# Substitutions in a minibinder against a flavodoxin-like domain-containing protein

The target is a flavodoxin-like domain-containing protein.

Target sequence: MDKILVVYYSRTGTTKKVAEAIRDELDCDTEEIISIKNRSGAMGYLFCGKEAALKRVAEIKPVVKNPADYDLVIIGTPVWAWNISSPMRAYLMRNISKFKKIAAFCTMGGSGDKKAFAEIENICGIKLVASFTVLTKDAGSCDKTIKEFSQKIRE

Starting binder sequence: HHPLFRFFLFVVRTAYNAGEIPLSEEDLAKLRKLEEMYESDKELTPEESREAFRLMMEIMESLKKNHPDFYEPLAAEMAEVAADSN

Modelled complex:
């Protein structure tokens, strides 16, 4: 059985909800990326959108789990301005050569998932073995999508 | 493609989805049209680019008039994004 890690960033809990559902389905390890800057509060998404649109990295706390110890890393991010979140960009940039296989999911308000997946592949230098998207409104009801993703991972 | 439009579309859509600003049906239709233009893999023609800019500015004008507390920080950050992407 492959050793799997779900690594994710979540601003408002939507991405975390999906990551936890994957953890429960696969019985795997997780790691939440923690941004140093507080992005909550009114209009916090303004700062998030600017950073993502300009392809900036965020300051993040050190991670505990080493992605090189895993056969598959599942990368979870919200889509901000047709891009990955700036905390997830920071994580990927710090760990570029440490991934064996990667898969991804993203959460979004409406659009931009294809560009986010392409950016993950571009940064990591390898293709995603599987991916899926969840609209924010559907984050509590994505069990079928997660099961299909699970099966695709197992080949 | 253009960071300014990506930033604008994300912020306005996020605020609307969160219920932090209402949009008229007319402004929402403009927003949807812009989102559709930027989701396509095709490059915009010069005419389409002018239309995209016009739609963005029409929404901004409406926000300035009806939601100035949202408009002002958005416009300030848009100016910074535009300057940084030159």
């Amino acid at each position: 059985m492959d050793k799997i890690l779900v690594v994710y960033y979540s601003r408002t809990g939507t991405t975390k909800k999906v990551a936890e559902a994957i953890r429960d389905e696969l019985d795997c390890d997780t790691e939440e990326i923690i941004s140093i800057k507080n992005r909550s509060g009114a209009m916090g998404y303004l700062f998030c959108g600017k950073e993502a649109a300009l392809k900036r990295v965020a300051e993040i706390k050190p991670v505990v789990k080493n992605p090189a110890d895993y056969d598959l890393v599942i990368i979870g991010t919200p889509v901000w301005a047709w891009n990955i979140s700036s905390p997830m960009r920071a994580y990927l940039m710090r760990n570029i050569s440490k991934f064996k296989k990667i898969a991804a999911f993203c959460t979004m308000g409406g659009s931009g998932d294809k560009k986010a997946f392409a950016e993950i592949e571009n940064i990591c230098g390898i293709k995603l073995v599987a991916s899926f998207t969840v609209l924010t409104k559907d984050a509590g009801s994505c069990d079928k999508t997660i099961k299909e993703f699970s099966q695709k991972i197992r080949e | 493609h253009h960071p300014l439009f990506r930033f604008f579309l994300f912020v306005v859509r996020t605020a609307y989805n969160a219920g932090e600003i209402p949009l008229s049906e007319e402004d929402l239709a403009k927003l949807r049209k812009l989102e559709e233009m930027y989701e396509s893999d095709k490059e915009l023609t010069p005419e389409e680019s002018r239309e995209a800019f016009r739609l963005m500015m029409e929404i901004m004008e409406s926000l300035k008039k009806n939601h100035p507390d949202f408009y002002e920080p958005l416009a300030a950050e848009m100016a910074e994004v535009a300057a940084d992407s030159n």

All structures and effects described here are computed predictions, and none rests on a binding measurement.

Trial 1. Pro3Ala + Thr14Gly + Glu80Met + Asp84Glu gives lower predicted affinity than the starting binder, the initial baseline. In that baseline, Pro3 and Thr14 of helix 1 touch target Ala53 and Tyr45, respectively, while Glu80 and Asp84 of helix 4 form salt bridges with target Lys50 and Arg56. The variant cannot be placed reliably on the target, so its contacts offer no explanation.

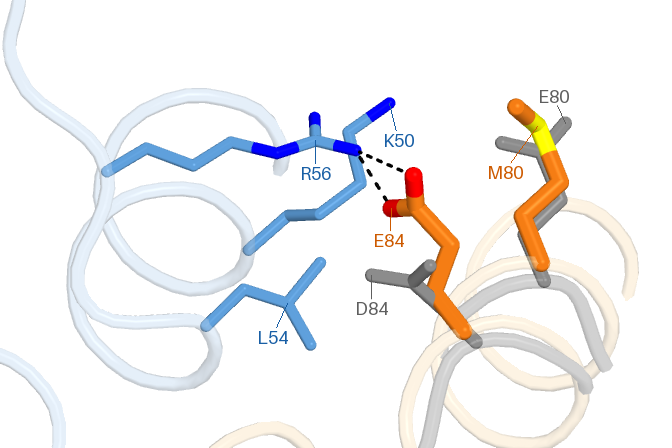
Asp84Glu and Glu80Met beside target Lys50, Leu54 and Arg56, with old side chains gray, new ones orange and target residues blue. These views use one predicted model apiece and draw its polar contacts as dashes; some don't hold up in repeat predictions, and the text doesn't count them.

Trial 2. Ala15Leu + Phe70Gln + Pro73Ser is expected to be a much weaker binder. Baseline Ala15 in helix 1 rests against target Tyr45; in helix 4, Phe70 grazes the same ring and Pro73 meets target Met43. With no dependable model of the new complex, the cause remains unresolved.

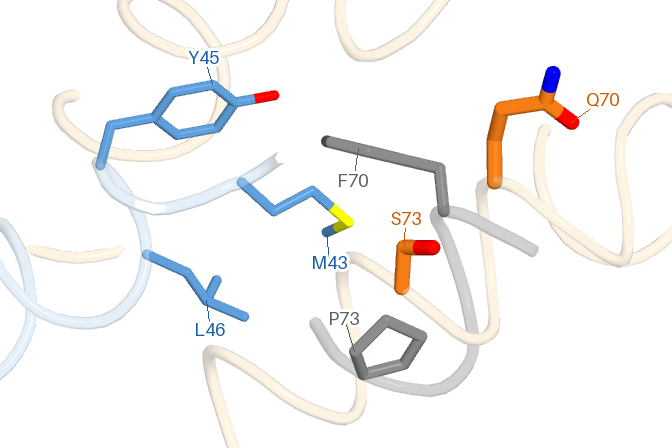
Pro73Ser and Phe70Gln, superimposed on the baseline pose, near target Met43, Tyr45 and Leu46.

Trial 3. Val11Leu + Glu39Thr + Phe70His is predicted to destabilize the complex severely. In the baseline, Val11 of helix 1 lies against target Tyr45 and Leu46, and Glu39 of helix 2 hydrogen-bonds to target Trp82. The variant's placement is again uncertain. Both this trial and trial 2 make binder position 70 more polar, but neither isolates that change.

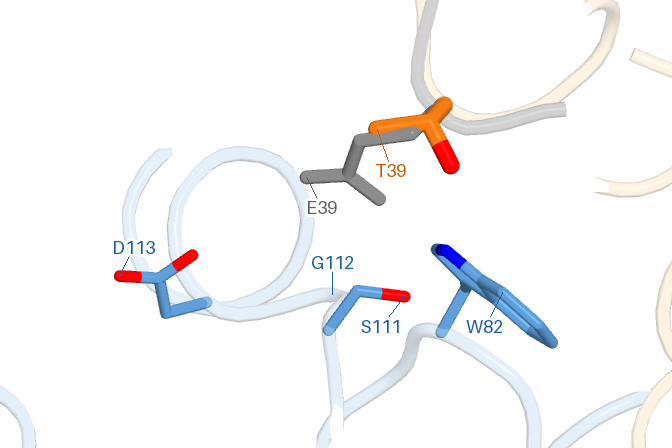
Glu39Thr with target Trp82, Ser111, Gly112 and Asp113.

Trial 4. Phe10Trp is predicted to boost binding. This helix 1 residue keeps its contacts with target Tyr45, Gly49, Trp80 and Ala81 and adds a hydrogen bond to the backbone of target Val79. Binder Glu77 also gains contact with target Phe47. The indole probably suits the site because it preserves aromatic packing while supplying an NH donor that phenylalanine lacks. The variant becomes the baseline.

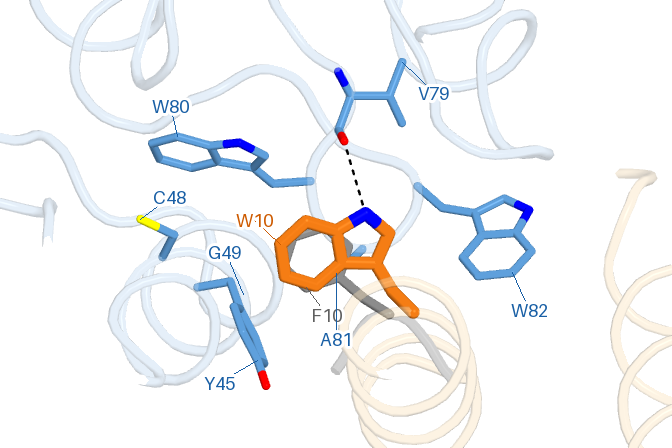
Phe10Trp among target Tyr45, Gly49, Val79, Trp80 and Ala81.

Trial 5. With Phe7Trp + Leu9Phe + Val11Thr, the modelled interaction gets weaker. All three helix 1 positions keep their packing partners, and Trp7 adds a hydrogen bond to the backbone of target Leu46. Binder Trp10, however, loses its bond to target Val79. Bulkier neighbours may displace the indole, although the individual effects cannot be separated.

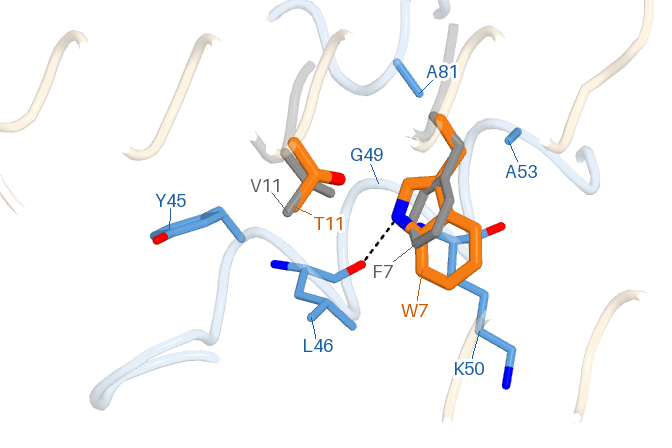
Phe7Trp and Val11Thr near target Tyr45, Leu46, Gly49 and Lys50.

Trial 6. Arg6Gln + Glu39Asp + Glu77Val is predicted to stabilize the complex. In binder helix 1, Gln6 contacts target Ala81 and Trp82 without the positive charge that arginine places near target Lys115. Binder Asp39 trades a hydrogen bond to target Ser111 for bonds to Trp82 and the Gly112 backbone, though it remains near the like-charged target Asp113. In helix 4, Val77 gives up a salt bridge to target Lys50 but still rests against that residue and Leu46. Reduced repulsion, new hydrogen bonds and nonpolar packing could each contribute. All three substitutions are carried forward.

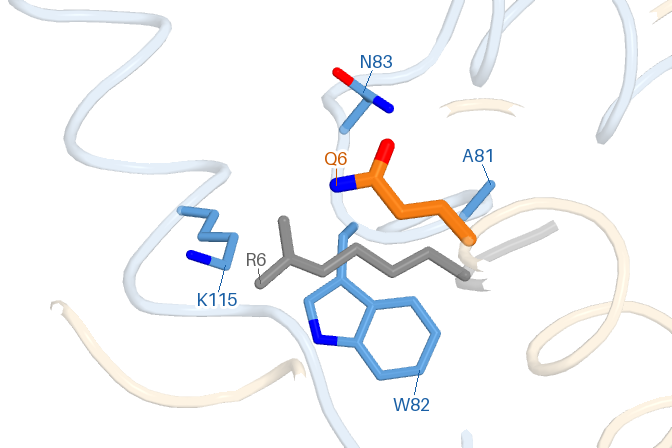
Arg6Gln with target Ala81, Trp82, Asn83 and Lys115.

Trial 7. Glu35Arg, in helix 2, is predicted to diminish binding. The glutamate leans on target Trp82, whereas the arginine only skims target Trp82 and Ser111. The backbone of binder Ser40 also loses its hydrogen bond to target Lys115. Reversing the charge may be unfavorable in a segment that approaches this lysine.

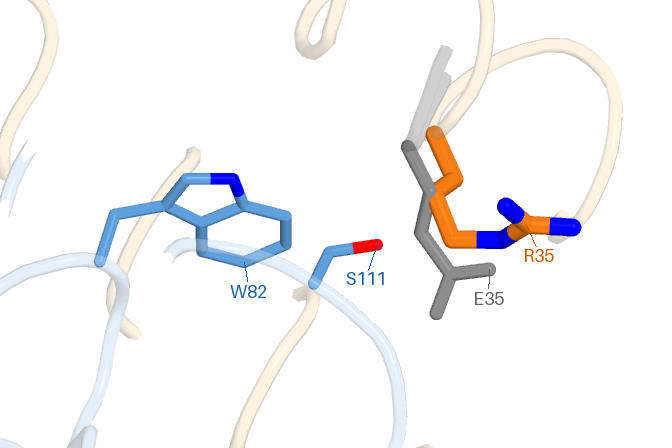
Glu35Arg beside target Trp82 and Ser111.

Trial 8. For Thr14Gly, predicted affinity is higher. Contact with target Tyr45 fades at binder position 14 and is lost at Val11 and Ala15. In exchange, binder Arg13 reaches target Gly110, and binder Asn17 and His1 hydrogen-bond to the backbones of target Gly109 and Ala53, respectively. Glycine usually costs helix stability, but removing the side chain may let helix 1 settle closer to the target's glycine-containing loop. Gly14 joins the baseline.

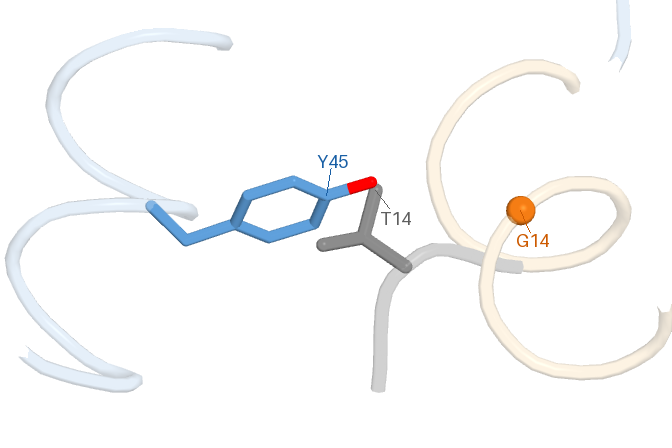
Thr14Gly next to target Tyr45.

Trial 9. Tyr38Leu leaves predicted affinity essentially unchanged. Either side chain at this helix 2 position contacts target Trp82, suggesting that an aromatic ring is unnecessary. Binder Glu35 loses its own contact with that tryptophan at no evident cost. The baseline keeps Tyr38.

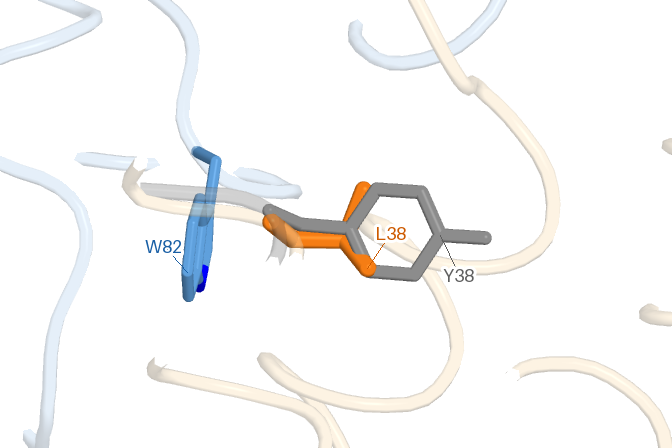
Tyr38Leu next to target Trp82.

Trial 10. Tyr38Val + Pro73Val + Val81Glu makes the modelled interaction much weaker. Binder Val38 still meets target Trp82, but in helix 4, Val73 has no persistent partner and Glu81 only brushes target Lys50, against which valine packs. Binder Phe7 loses contact with target Leu46, and the hydrogen bonds from binder His1 and Trp10 disappear. One possibility is that position 81 faces the lysine's hydrocarbon stem, where a carboxylate fits poorly.

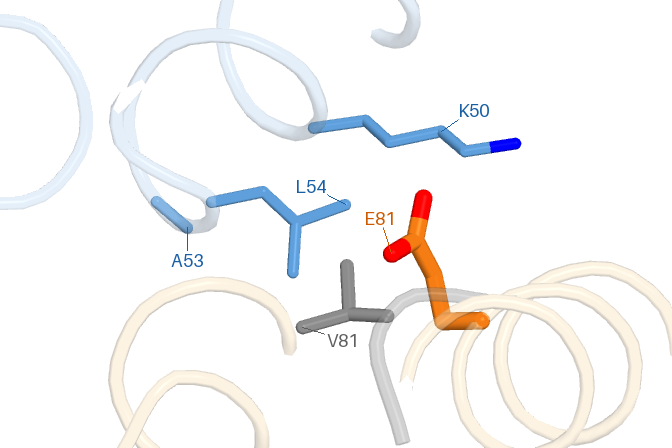
Val81Glu with target Lys50, Ala53 and Leu54.

Trial 11. Pro3Ala + Gln6Ala + Val77Glu has far lower predicted affinity. Binder Ala3 still touches target Ala53, while position 6 exchanges target Trp82 for Ala81. Binder Glu77 recovers its salt bridge to target Lys50 but forfeits valine's packing against target Leu46 and Lys50. Binder His1 and Phe7 also lose contacts. The salt bridge and new hydrogen bonds elsewhere apparently do not compensate.

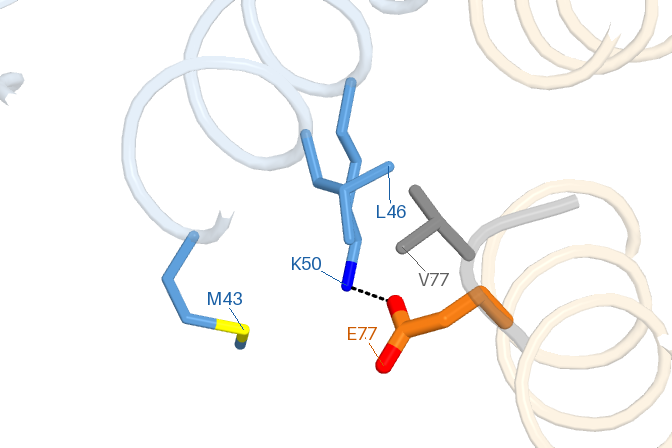
Val77Glu near target Met43, Leu46 and Lys50.

Trial 12. Leu9Trp is predicted to diminish binding sharply. The new ring contacts target Trp82, as leucine does, but further along helix 1, binder Trp10 and Asn17 lose their hydrogen bonds to the target backbone, and Arg13 leaves target Gly110. A large residue here probably pushes the helix out of position, which would also fit the result with Phe9 in trial 5.

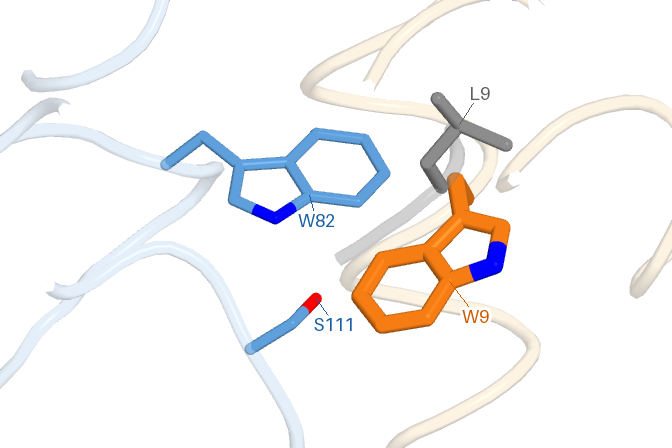
Leu9Trp beside target Trp82 and Ser111.

Trial 13. Tyr38Leu + Met60Leu + Glu80Met + Asp84Glu is expected to be a stronger binder. Met80 gives up a salt bridge to target Lys50 but lies against both that lysine and target Phe47. Binder Glu84, longer than aspartate, pairs with target Arg56 as well as Lys50 and keeps contact with Leu54. Binder Leu38 stays on target Trp82, and Leu60 in helix 3 makes no lasting target contact. Elsewhere, binder Gln6 gains a hydrogen bond to the target Ala81 backbone, and binder Trp10 packs against target Val79. The helix 4 changes offer a plausible explanation, but they are not isolated and also occur in the unfavorable trial 1. All four substitutions enter the baseline.

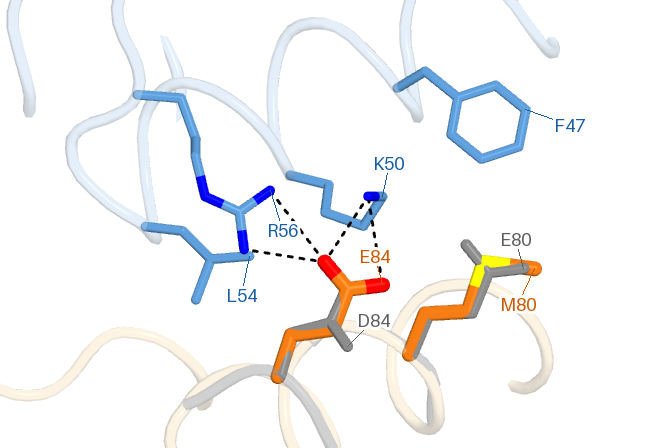
Asp84Glu and Glu80Met with target Phe47, Lys50, Leu54 and Arg56.

Trial 14. Met80Tyr is predicted to destabilize the complex. The tyrosine keeps contact with target Lys50 but exchanges target Phe47 for Leu54, and binder Glu84 loses its salt bridge to the lysine. Flexible methionine may fit this surface better than a rigid ring.

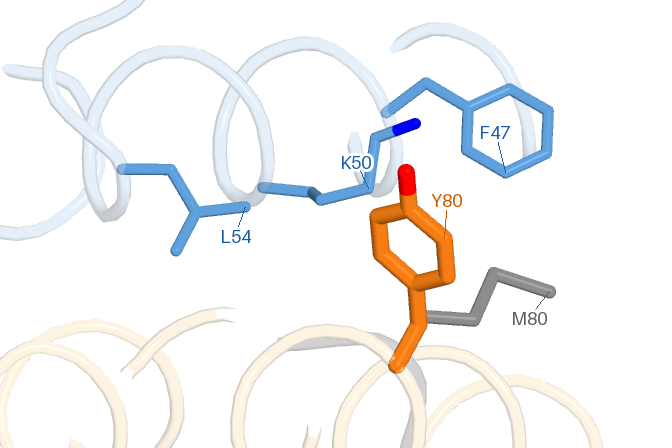
Met80Tyr among target Phe47, Lys50 and Leu54.

Trial 15. With Arg13Phe + Ser40Gln + Val81Ala, predicted affinity is much lower. Binder Phe13 does not maintain arginine's contact with target Gly110, and loop residue 40 loses its backbone hydrogen bond to target Lys115. Binder Ala81 still touches target Lys50, but binder His1 and Gln6 lose their bonds to the target backbone. The losses are too dispersed to assign to one substitution.

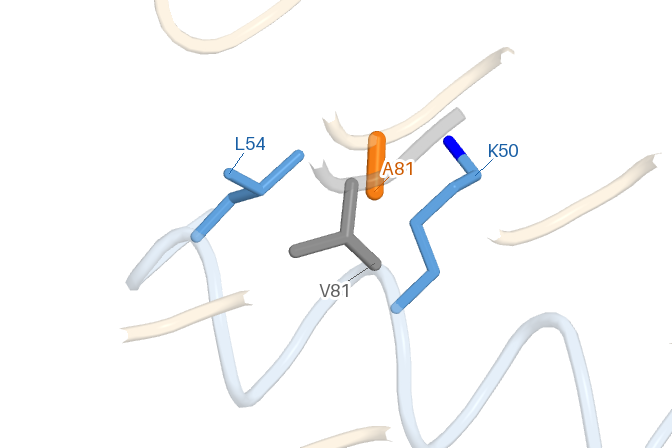
Val81Ala beside target Lys50 and Leu54.

Trial 16. Leu74Arg, in helix 4, is expected to give a far weaker binder. Arginine makes fuller contact with target Leu46 than leucine does. Yet binder Phe7 leaves target Ala81, and binder Gln6 and Trp10 exchange their hydrogen bonds to target Ala81 and Val79 for others. A charge beside this nonpolar patch may disturb the seating of helix 1.

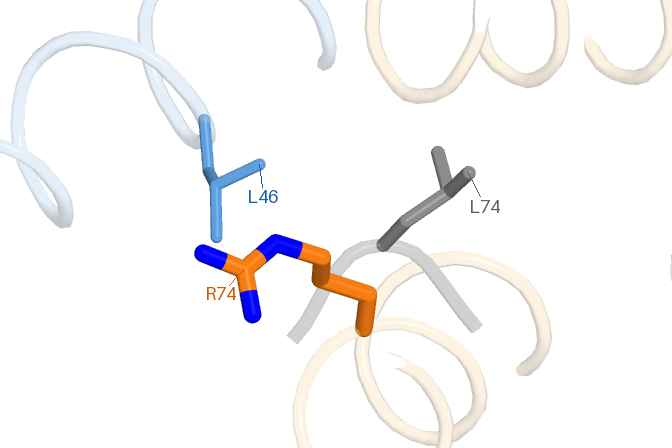
Leu74Arg next to target Leu46.

Trial 17. After Glu84Met, the modelled interaction gets weaker. Methionine preserves the contact with target Leu54 but cannot form the salt bridges to target Lys50 and Arg56. Since contacts elsewhere are unchanged, the missing negative charge is the likely cause.

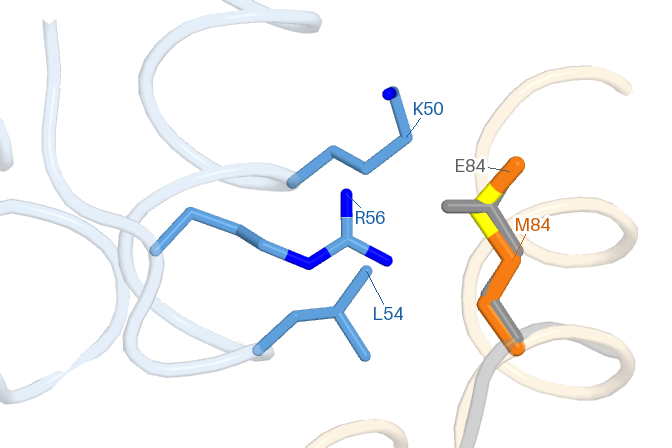
Glu84Met with target Lys50, Leu54 and Arg56.

Trial 18. Pro73Asn has no appreciable effect on predicted binding. Asparagine rests against target Met43, which proline only grazes. Binder Asp39 gains a salt bridge to target Lys114, while binder Gln6 loses its bond to target Ala81. These changes may offset one another, and the baseline keeps Pro73.

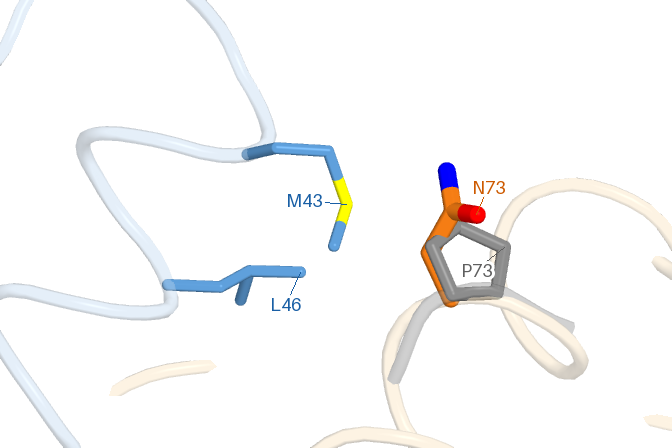
Pro73Asn near target Met43 and Leu46.

The best design overall is that of trial 13, which carries Arg6Gln + Phe10Trp + Thr14Gly + Tyr38Leu + Glu39Asp + Met60Leu + Glu77Val + Glu80Met + Asp84Glu. Its predicted affinity is far higher than that of the starting binder, and its interface is modelled with confidence.

Final binder sequence: HHPLFQFFLWVVRGAYNAGEIPLSEEDLAKLRKLEEMLDSDKELTPEESREAFRLMMEILESLKKNHPDFYEPLAAVMAMVAAESN

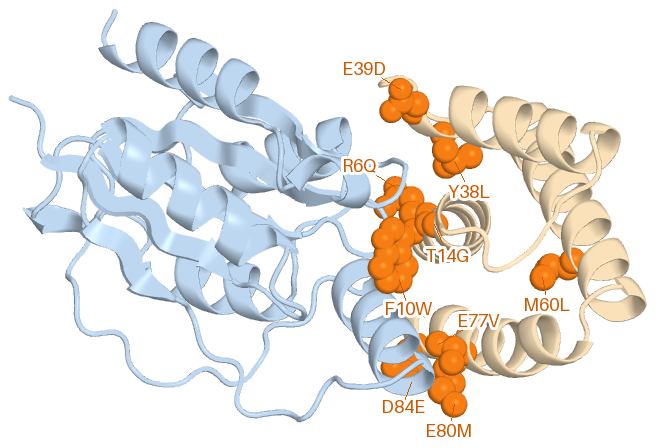
The final complex, with the target pale blue, the binder pale orange and side chains that differ from the start as orange spheres.

The predictions favor a binder anchored by tryptophan at position 10, packed among target Tyr45, Gly49, Trp80 and Ala81 and hydrogen-bonded to the target Val79 backbone. Every variant that loses this bond has lower predicted affinity. Glycine is favored over threonine at binder position 14, apparently allowing Arg13 and Asn17 to reach target Gly110 and Gly109, while binder Phe7 adds aromatic packing nearby. Around target Trp82, the preferred binder has neutral Gln6, moderately sized Leu9, leucine or tyrosine at 38, and acidic residues at 35 and 39.

On helix 4, the predictions favor nonpolar Val77, Met80 and Val81 against the surface formed by target Leu46, Phe47 and Lys50, with a carboxylate at binder position 84 pairing with target Lys50 and Arg56. The preferences at binder positions 6, 39, 77 and 81 rest only on combined substitutions. Single substitutions argue for avoiding tryptophan at 9, arginine at 35 or 74, tyrosine at 80 and loss of the charge at 84.